Substitutions in an antibody Fv directed at autophagy-related protein 8

The target was autophagy-related protein 8: MRSQFKDDFSFEKRKTESQRIREKYPDRIPVICEKVDKSDIAAIDKKKYLVPSDLTVGQFVYVIRKRIKLSPEKAIFIFIDEILPPTAALMSTIYEEHKSEDGFLYITYSGENTFGTVFPF

The starting Fv, with its heavy chain (HC) and light chain (LC) each numbered sequentially, was: VH: EVQLVQSGAEVKKPGASVKVSCKASGYTFTSYYMHWVRQAPGQGLEWIGYINPRSGSTTYRRKFQGRVTMTADTSTSTVYMELSSLRSEDTAVYYCARSIGYYAPLILAYWGQGTLVTVSS VL: DVQVTQSPSSLSASVGDRVTITCRSSQSDEYQTKLNFVSWYLHKPGKAPQLLIYETSNRASGVPDRFSGSGSGTDFTLTISSLQPEDFATYYCQQMEILSTTFGQGTKVEIK

This is the structural model for those sequences.
Amino acid sequence: MRSQFKDDFSFEKRKTESQRIREKYPDRIPVICEKVDKSDIAAIDKKKYLVPSDLTVGQFVYVIRKRIKLSPEKAIFIFIDEILPPTAALMSTIYEEHKSEDGFLYITYSGENTFGTVFPF
Amino acid sequence: EVQLVQSGAEVKKPGASVKVSCKASGYTFTSYYMHWVRQAPGQGLEWIGYINPRSGSTTYRRKFQGRVTMTADTSTSTVYMELSSLRSEDTAVYYCARSIGYYAPLILAYWGQGTLVTVSS
Amino acid sequence: DVQVTQSPSSLSASVGDRVTITCRSSQSDEYQTKLNFVSWYLHKPGKAPQLLIYETSNRASGVPDRFSGSGSGTDFTLTISSLQPEDFATYYCQQMEILSTTFGQGTKVEIK
Repeated sequence: MRSQFKDDFSFEKRKTESQRIREKYPDRIPVICEKVDKSDIAAIDKKKYLVPSDLTVGQFVYVIRKRIKLSPEKAIFIFIDEILPPTAALMSTIYEEHKSEDGFLYITYSGENTFGTVFPF
Repeated sequence: EVQLVQSGAEVKKPGASVKVSCKASGYTFTSYYMHWVRQAPGQGLEWIGYINPRSGSTTYRRKFQGRVTMTADTSTSTVYMELSSLRSEDTAVYYCARSIGYYAPLILAYWGQGTLVTVSS
Repeated sequence: DVQVTQSPSSLSASVGDRVTITCRSSQSDEYQTKLNFVSWYLHKPGKAPQLLIYETSNRASGVPDRFSGSGSGTDFTLTISSLQPEDFATYYCQQMEILSTTFGQGTKVEIK
């Protein structure tokens, strides 16, 4: 659950930013997506995303795969609060259930399952 | 076979509205996003937005927000695009286009024949 | 909003020529809105646009292998290795954002 974004910015700055962006784009979900520190998978170059409320977890994984240019044969695992979310779940549902107190949804990704349940893509 | 059949040409005066239809066949209507793209005379392609026919959820290019409304009728497998407060620069051929797949919703593999909308004073 | 520029805006070529068209996008704001790939479309007057290349380098069904795509980041290229009579058309690149998209201004390929 360690987040470089949380380390780099105070809670007040993060909360102010999430409120600003939610007001400007009320149909979007502010997401922070970061690599698990020890994974071999390529690091994403940008961590801040605005995703549509009707995007599924599986569709978001597709975005991440393309962003890091992950080969089709390689697995990727995504985690929210150290739990692998269902691929069919809506990002809006995930947001309401798992958003941080600062108003961002924090997602981590790894090339390996470090938390037990496997959802490879 | 996937087919998208659009309504016929329209002639409108400035300030009026136009509603263009796109009837889909040959696939499961609610499984794919439907987009609208236009081309004004002498201009390139301009993306307007999309609708998810399953949920009714829409996303519009910022310049069209407030003037465009997209709807879907699942009973007739038809998507509609209504553009209001028409101006002469809205004169264009309007295309509906279906995405290639659910996980790649922005790749436009199937196109309607186009609908000419002419706005003249 | 992302700006997408194709180069050149038009060109004249003969049957058999190798043709190269480039697509460049502007840098986005602080939130990631772009995907790292493009699609390419062919458009002839009086016809609907036709998907040629998706995800930078994948040919759509039925598209001849003389069409190829490449590139990464903000710079992408469509190549026609040996221009045929049916290839005289306007070509559009399409940059993707998360559930929104922008077309380039187009490149018209004309008979010399």

All structures and binding effects described here were inferred by computation rather than observed.

In the first variant, HC Tyr50Lys, predicted binding went down. The substitution replaced an aromatic ring in CDR-H2 with a flexible, positively charged side chain. Neither the starting Fv nor the variant could be placed reliably on the target, so no contact could be blamed. The starting design remained the parent sequence.

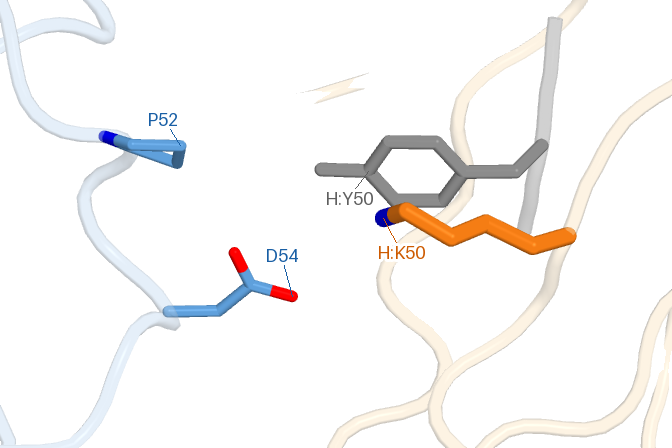
HC Tyr50Lys is shown with the old side chain in gray, the new one in orange, and target Pro52 and Asp54 in blue. Dashes in these pictures mark polar contacts in a single prediction; the text counts only contacts that most of the models share.

The variant combining LC Tyr31Met and LC Phe37Gln showed poorer predicted binding and was dropped. It removed two aromatic rings from CDR-L1 at once. The binding geometry remained uncertain, and the effects of the two substitutions could not be separated.

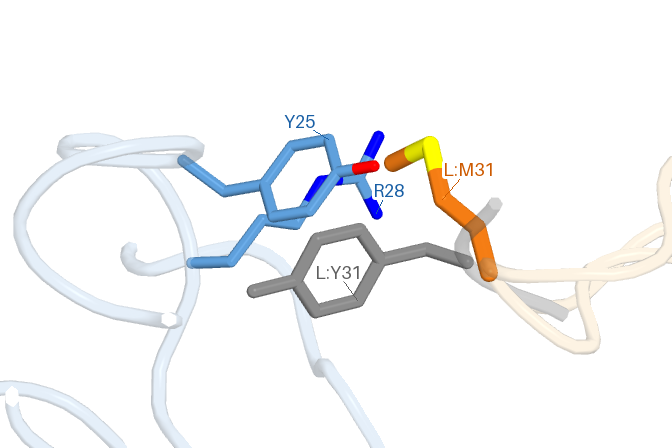
LC Tyr31Met is shown near target Tyr25 and Arg28, with the old binder superimposed on the new pose.

The modelled affinity of the LC Glu30Leu variant appeared lower than that of the parent sequence. An acidic CDR-L1 side chain had become hydrophobic, but without a dependable model of either complex the cause was unclear. LC Glu30 was retained.

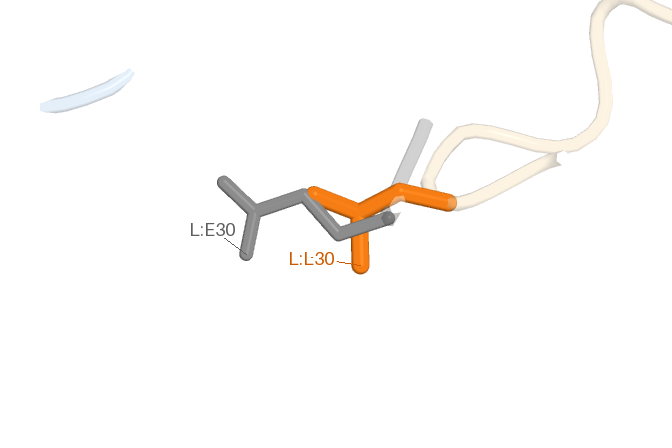
LC Glu30Leu is shown with the old binder superimposed on the new pose and no target residue close enough to draw.

With LC Glu55Met, the computed affinity for the target fell. Methionine removed a negative charge from CDR-L2 while keeping a side chain of similar length. The placement of the Fv was again too uncertain to assign contacts, and the substitution was discarded.

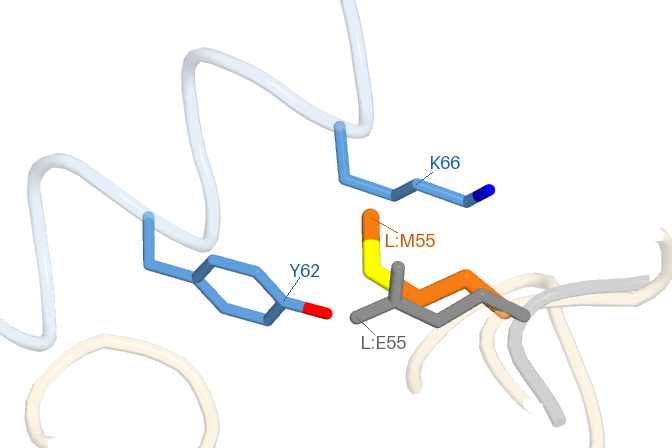
LC Glu55Met is shown with target Tyr62 and Lys66.

Predicted binding stayed about level with LC Asn36Gln. This conservative CDR-L1 substitution kept the amide and extended it by one methylene group. It did not settle how the Fv sat on the target and was not carried forward.

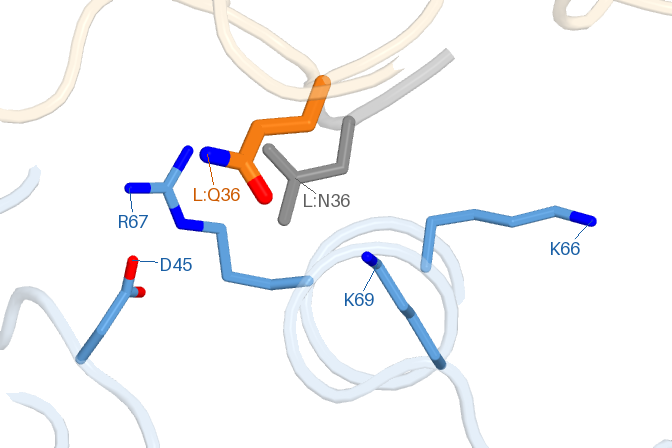
LC Asn36Gln is shown with target Asp45, Lys66, Arg67 and Lys69.

The variant carrying HC Tyr33Arg and LC Tyr31Phe showed essentially unchanged predicted binding. It added a positive charge to CDR-H1 and removed a hydroxyl group from CDR-L1. No trustworthy interface emerged, and the two substitutions might have been individually neutral or might have offset each other. Neither was kept.

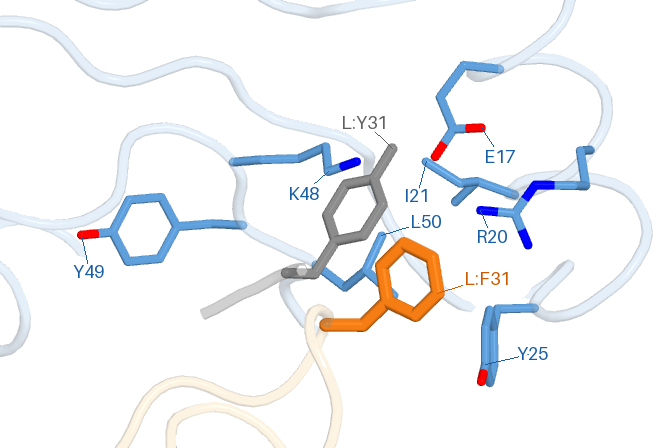
LC Tyr31Phe is shown with target residues including Glu17, Ile21, Lys48, Tyr49 and Leu50.

For HC Ser55Tyr together with LC Gln32Phe, the expected affinity seemed about the same as that of the parent sequence. Adding aromatic bulk to CDR-H2 and CDR-L1 left the binding mode undefined, and the parent sequence was unchanged.

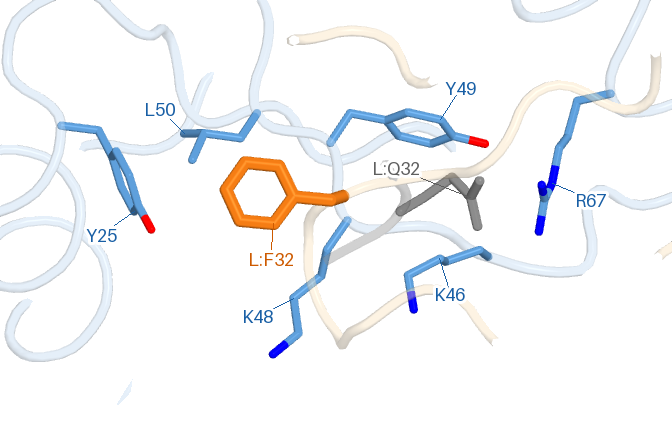
LC Gln32Phe is shown with target residues including Lys46, Tyr49, Leu50 and Arg67.

With HC Ala104Ser and LC Glu30Asp, the modelled affinity stayed roughly where it was. One substitution added a hydroxyl group to CDR-H3, and the other shortened a CDR-L1 side chain while preserving its charge. Contacts still could not be read with confidence, and the pair was set aside.

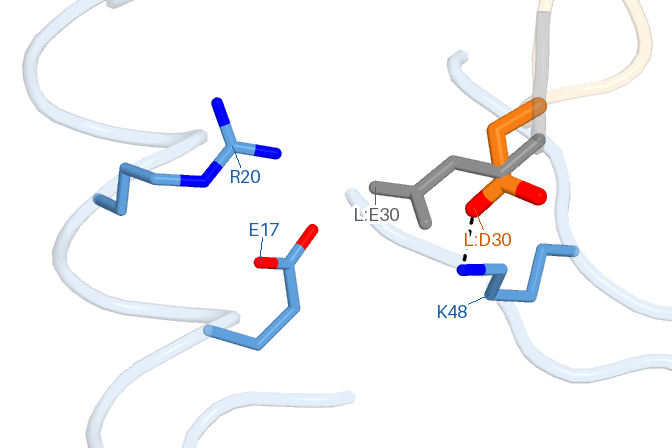
LC Glu30Asp is shown with target Glu17, Arg20 and Lys48.

When LC Thr33Pro was combined with LC Leu99Ser, predicted binding went up, and the Fv adopted a well-defined position on the target. LC Pro33 in CDR-L1 rested against target Lys46, Tyr49 and Arg67, while LC Ser99 in CDR-L3 lay against target Pro52. Proline restricts the backbone and offers a nonpolar ring, so it may have shaped the loop while fitting against the tyrosine and the aliphatic parts of the basic side chains. The small serine may have been easier to accommodate than leucine. Because the substitutions were made together, the gain could not be assigned to either alone. This variant became the parent sequence.

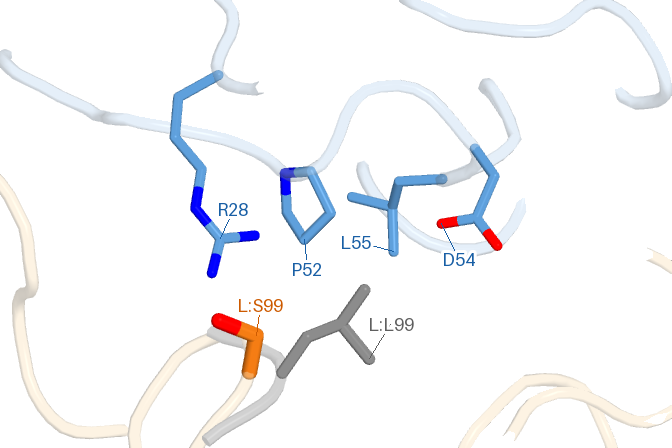
LC Leu99Ser is shown with target Arg28, Pro52, Asp54 and Leu55.

The LC Tyr31Trp variant showed much better predicted binding. The tyrosine had formed a hydrogen bond to target Glu17 and made contact with target Glu17, Ile21, Lys48, Tyr49 and Leu50, while its backbone was hydrogen-bonded to that of Leu50. Tryptophan preserved the hydrogen bonds and, apart from Glu17, the packing partners. It also reached target Pro30, Ile32 and Phe104. The larger indole probably filled the hydrophobic pocket between the target's helix and strands more completely, while its NH could replace the hydroxyl as a donor to the glutamate. The substitution joined the parent sequence.

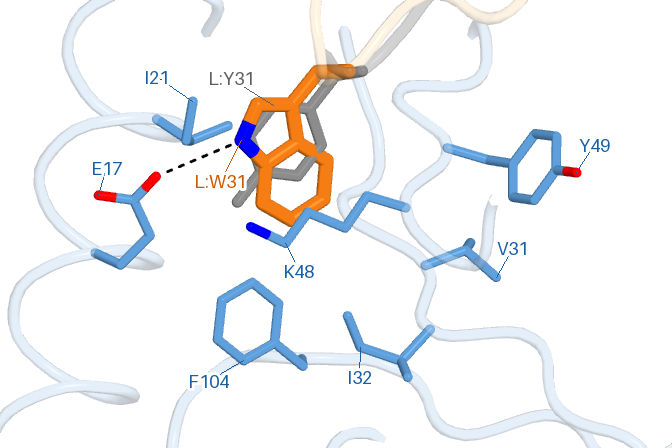
LC Tyr31Trp is shown with target residues including Glu17, Ile21, Ile32, Lys48 and Phe104.

The computed affinity of the LC Glu55Tyr variant appeared lower than that of the parent sequence. The glutamate had formed a hydrogen bond to target Tyr62 and a salt bridge with target Lys66, on one face of a helix. Tyrosine still touched both residues but made neither polar interaction. Elsewhere, HC Ala104 and LC Phe37 lost contact with target Tyr62, and LC Pro33 with target Arg67, although LC Ile98 gained contact with target Leu55 and Phe60. The site seemed to favor a carboxylate, which would also explain the earlier result with methionine. LC Glu55 was retained.

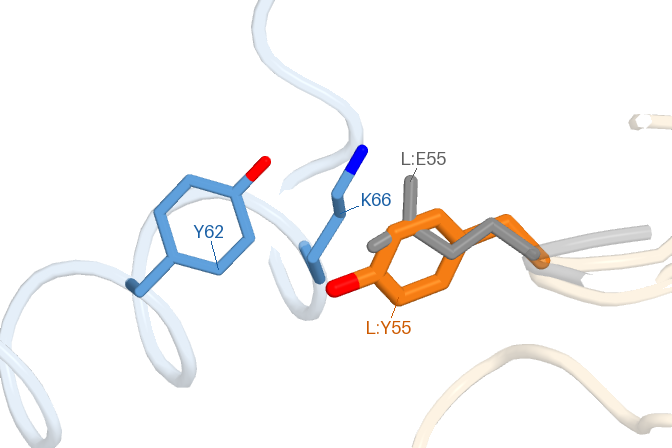
LC Glu55Tyr is shown with target Tyr62 and Lys66.

With HC Tyr50Asn, the predicted affinity fell. The tyrosine had only grazed target Pro52, and the asparagine made no persistent contact with the target. So small a difference hardly explained the result. Since lysine had also fared worse here, the aromatic ring may have supported the neighboring binder loops. The variant was discarded.

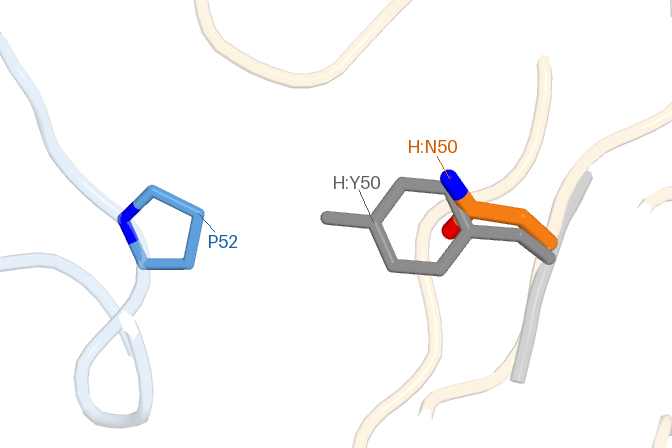
HC Tyr50Asn is shown with target Pro52.

Modelled binding went down sharply with LC Pro33Gly. Whereas proline had sat against target Lys46, Tyr49 and Arg67, glycine only brushed Lys46 and Arg67 and no longer reached Tyr49. A new backbone hydrogen bond between LC Glu30 and target Lys46 did not compensate. The loss probably reflected both the missing ring and a more flexible CDR-L1. This supported a role for the proline in the earlier double substitution, without establishing the contribution of LC Ser99. The proline was kept.

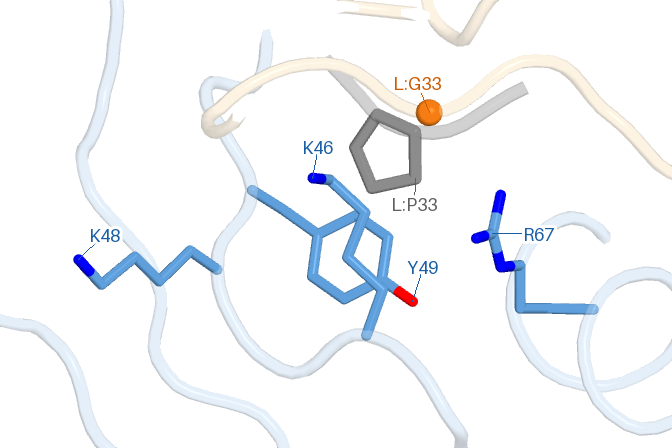
LC Pro33Gly is shown with target Lys46, Lys48, Tyr49 and Arg67.

The LC Trp31Phe variant showed much poorer predicted binding. Phenylalanine maintained contact with target Ile21, Lys48 and Leu50, along with the backbone hydrogen bond to Leu50. It lost the hydrogen bond to target Glu17 and the packing against target Pro30, Ile32, Tyr49 and Phe104, although LC Gln32 gained a hydrogen bond to the target Leu50 backbone. Together with the tyrosine result, this suggested that an aromatic ring alone was insufficient and that the pocket favored the indole's combination of size and a hydrogen-bond donor. Tryptophan remained in the parent sequence.

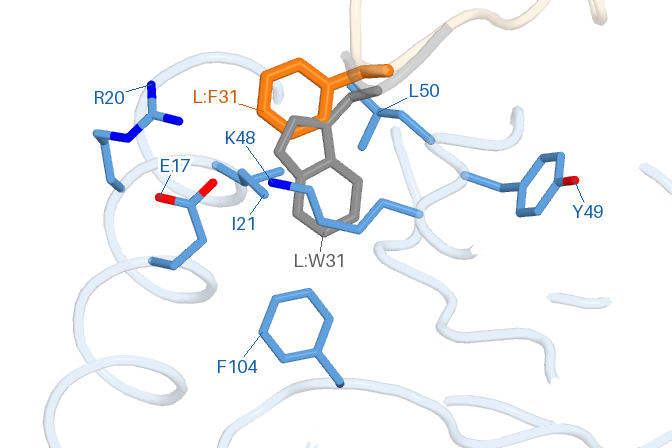
LC Trp31Phe is shown with target residues including Glu17, Ile21, Tyr49, Leu50 and Phe104.

For HC Ile100Leu, the expected affinity seemed lower than that of the parent sequence. Neither residue at this CDR-H3 position engaged the target consistently, but HC Ala104 and LC Phe37 both lost contact with target Tyr62 in the variant. Moving the side-chain branch away from the beta carbon may have altered the loop's shape or internal packing, making the effect indirect. Isoleucine was retained.

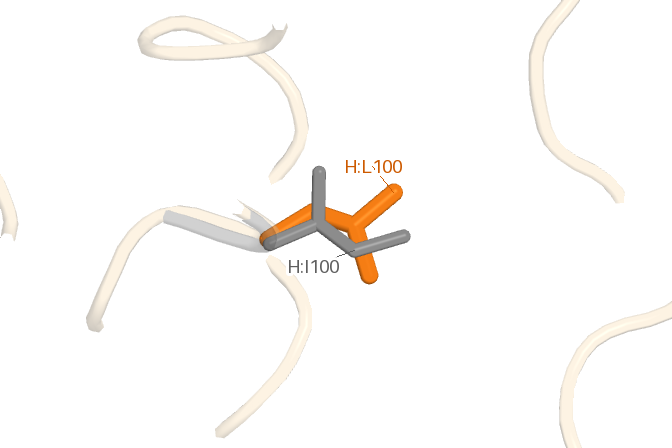
HC Ile100Leu is shown with no target residue close enough to draw.

With LC Phe37Thr, the computed affinity rose. Phenylalanine had lain against target Tyr62 and Lys66, whereas threonine touched only Lys66. However, LC Leu35 now also met Lys66, the LC Asn36 backbone formed a hydrogen bond with the Lys66 backbone, and the framework residue LC Gly71 gained a backbone hydrogen bond to target Lys69. The smaller side chain may have let CDR-L1 settle closer to the end of the target helix, outweighing the lost aromatic contact. The substitution was carried forward.

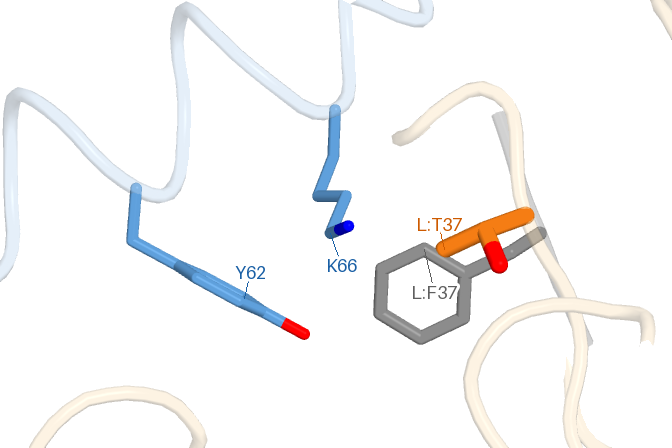
LC Phe37Thr is shown with target Tyr62 and Lys66.

The best design overall combined LC Tyr31Trp, Thr33Pro, Phe37Thr and Leu99Ser with an unchanged HC. It had a confidently modelled interface and was predicted to bind far better than the starting Fv. Its sequence was: VH: EVQLVQSGAEVKKPGASVKVSCKASGYTFTSYYMHWVRQAPGQGLEWIGYINPRSGSTTYRRKFQGRVTMTADTSTSTVYMELSSLRSEDTAVYYCARSIGYYAPLILAYWGQGTLVTVSS VL: DVQVTQSPSSLSASVGDRVTITCRSSQSDEWQPKLNTVSWYLHKPGKAPQLLIYETSNRASGVPDRFSGSGSGTDFTLTISSLQPEDFATYYCQQMEISSTTFGQGTKVEIK

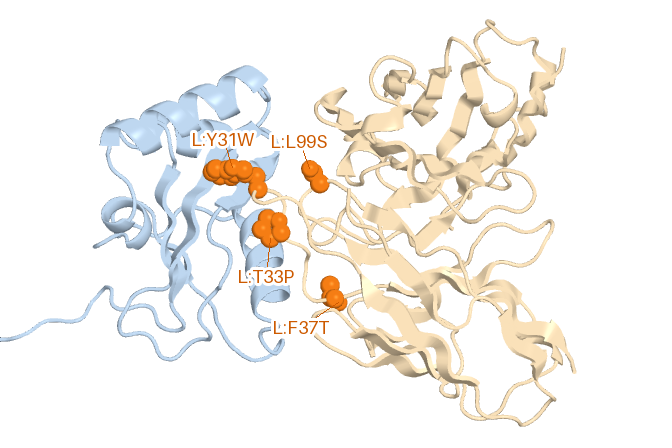
The final complex is shown with the target in pale blue, the binder in pale orange, and the side chains that differ from the start as orange spheres.

Overall, the predictions favored an interface built around CDR-L1. They called for tryptophan at LC 31, to fill the pocket lined by target Ile21, Pro30, Leu50 and Phe104 and hydrogen-bond to Glu17, and for a rigid proline at LC 33 against target Lys46, Tyr49 and Arg67. Along the helix bearing target Tyr62 and Lys66, they favored an acidic glutamate at LC 55 and a compact threonine over phenylalanine at LC 37. In the final model, the small, polar LC Ser99 hydrogen-bonded to target Arg28, and the hydrophobic LC Ile98 covered target Tyr49, Val51 and Val63. HC Asn52 and Ser55 hydrogen-bonded to target Asp54, while the aromatic HC Tyr102 and Tyr103 lay against target Gln59 and Tyr62, respectively, although none of these supporting positions was varied alone. The predictions argued against a smaller ring at LC 31, glycine at LC 33, and removal of the negative charge at LC 55 or at LC 30, which formed a salt bridge with target Lys48 in the final model. They also favored keeping HC Tyr50 and HC Ile100, where the replacements tried lowered predicted binding even though these residues made little or no direct contact with the target.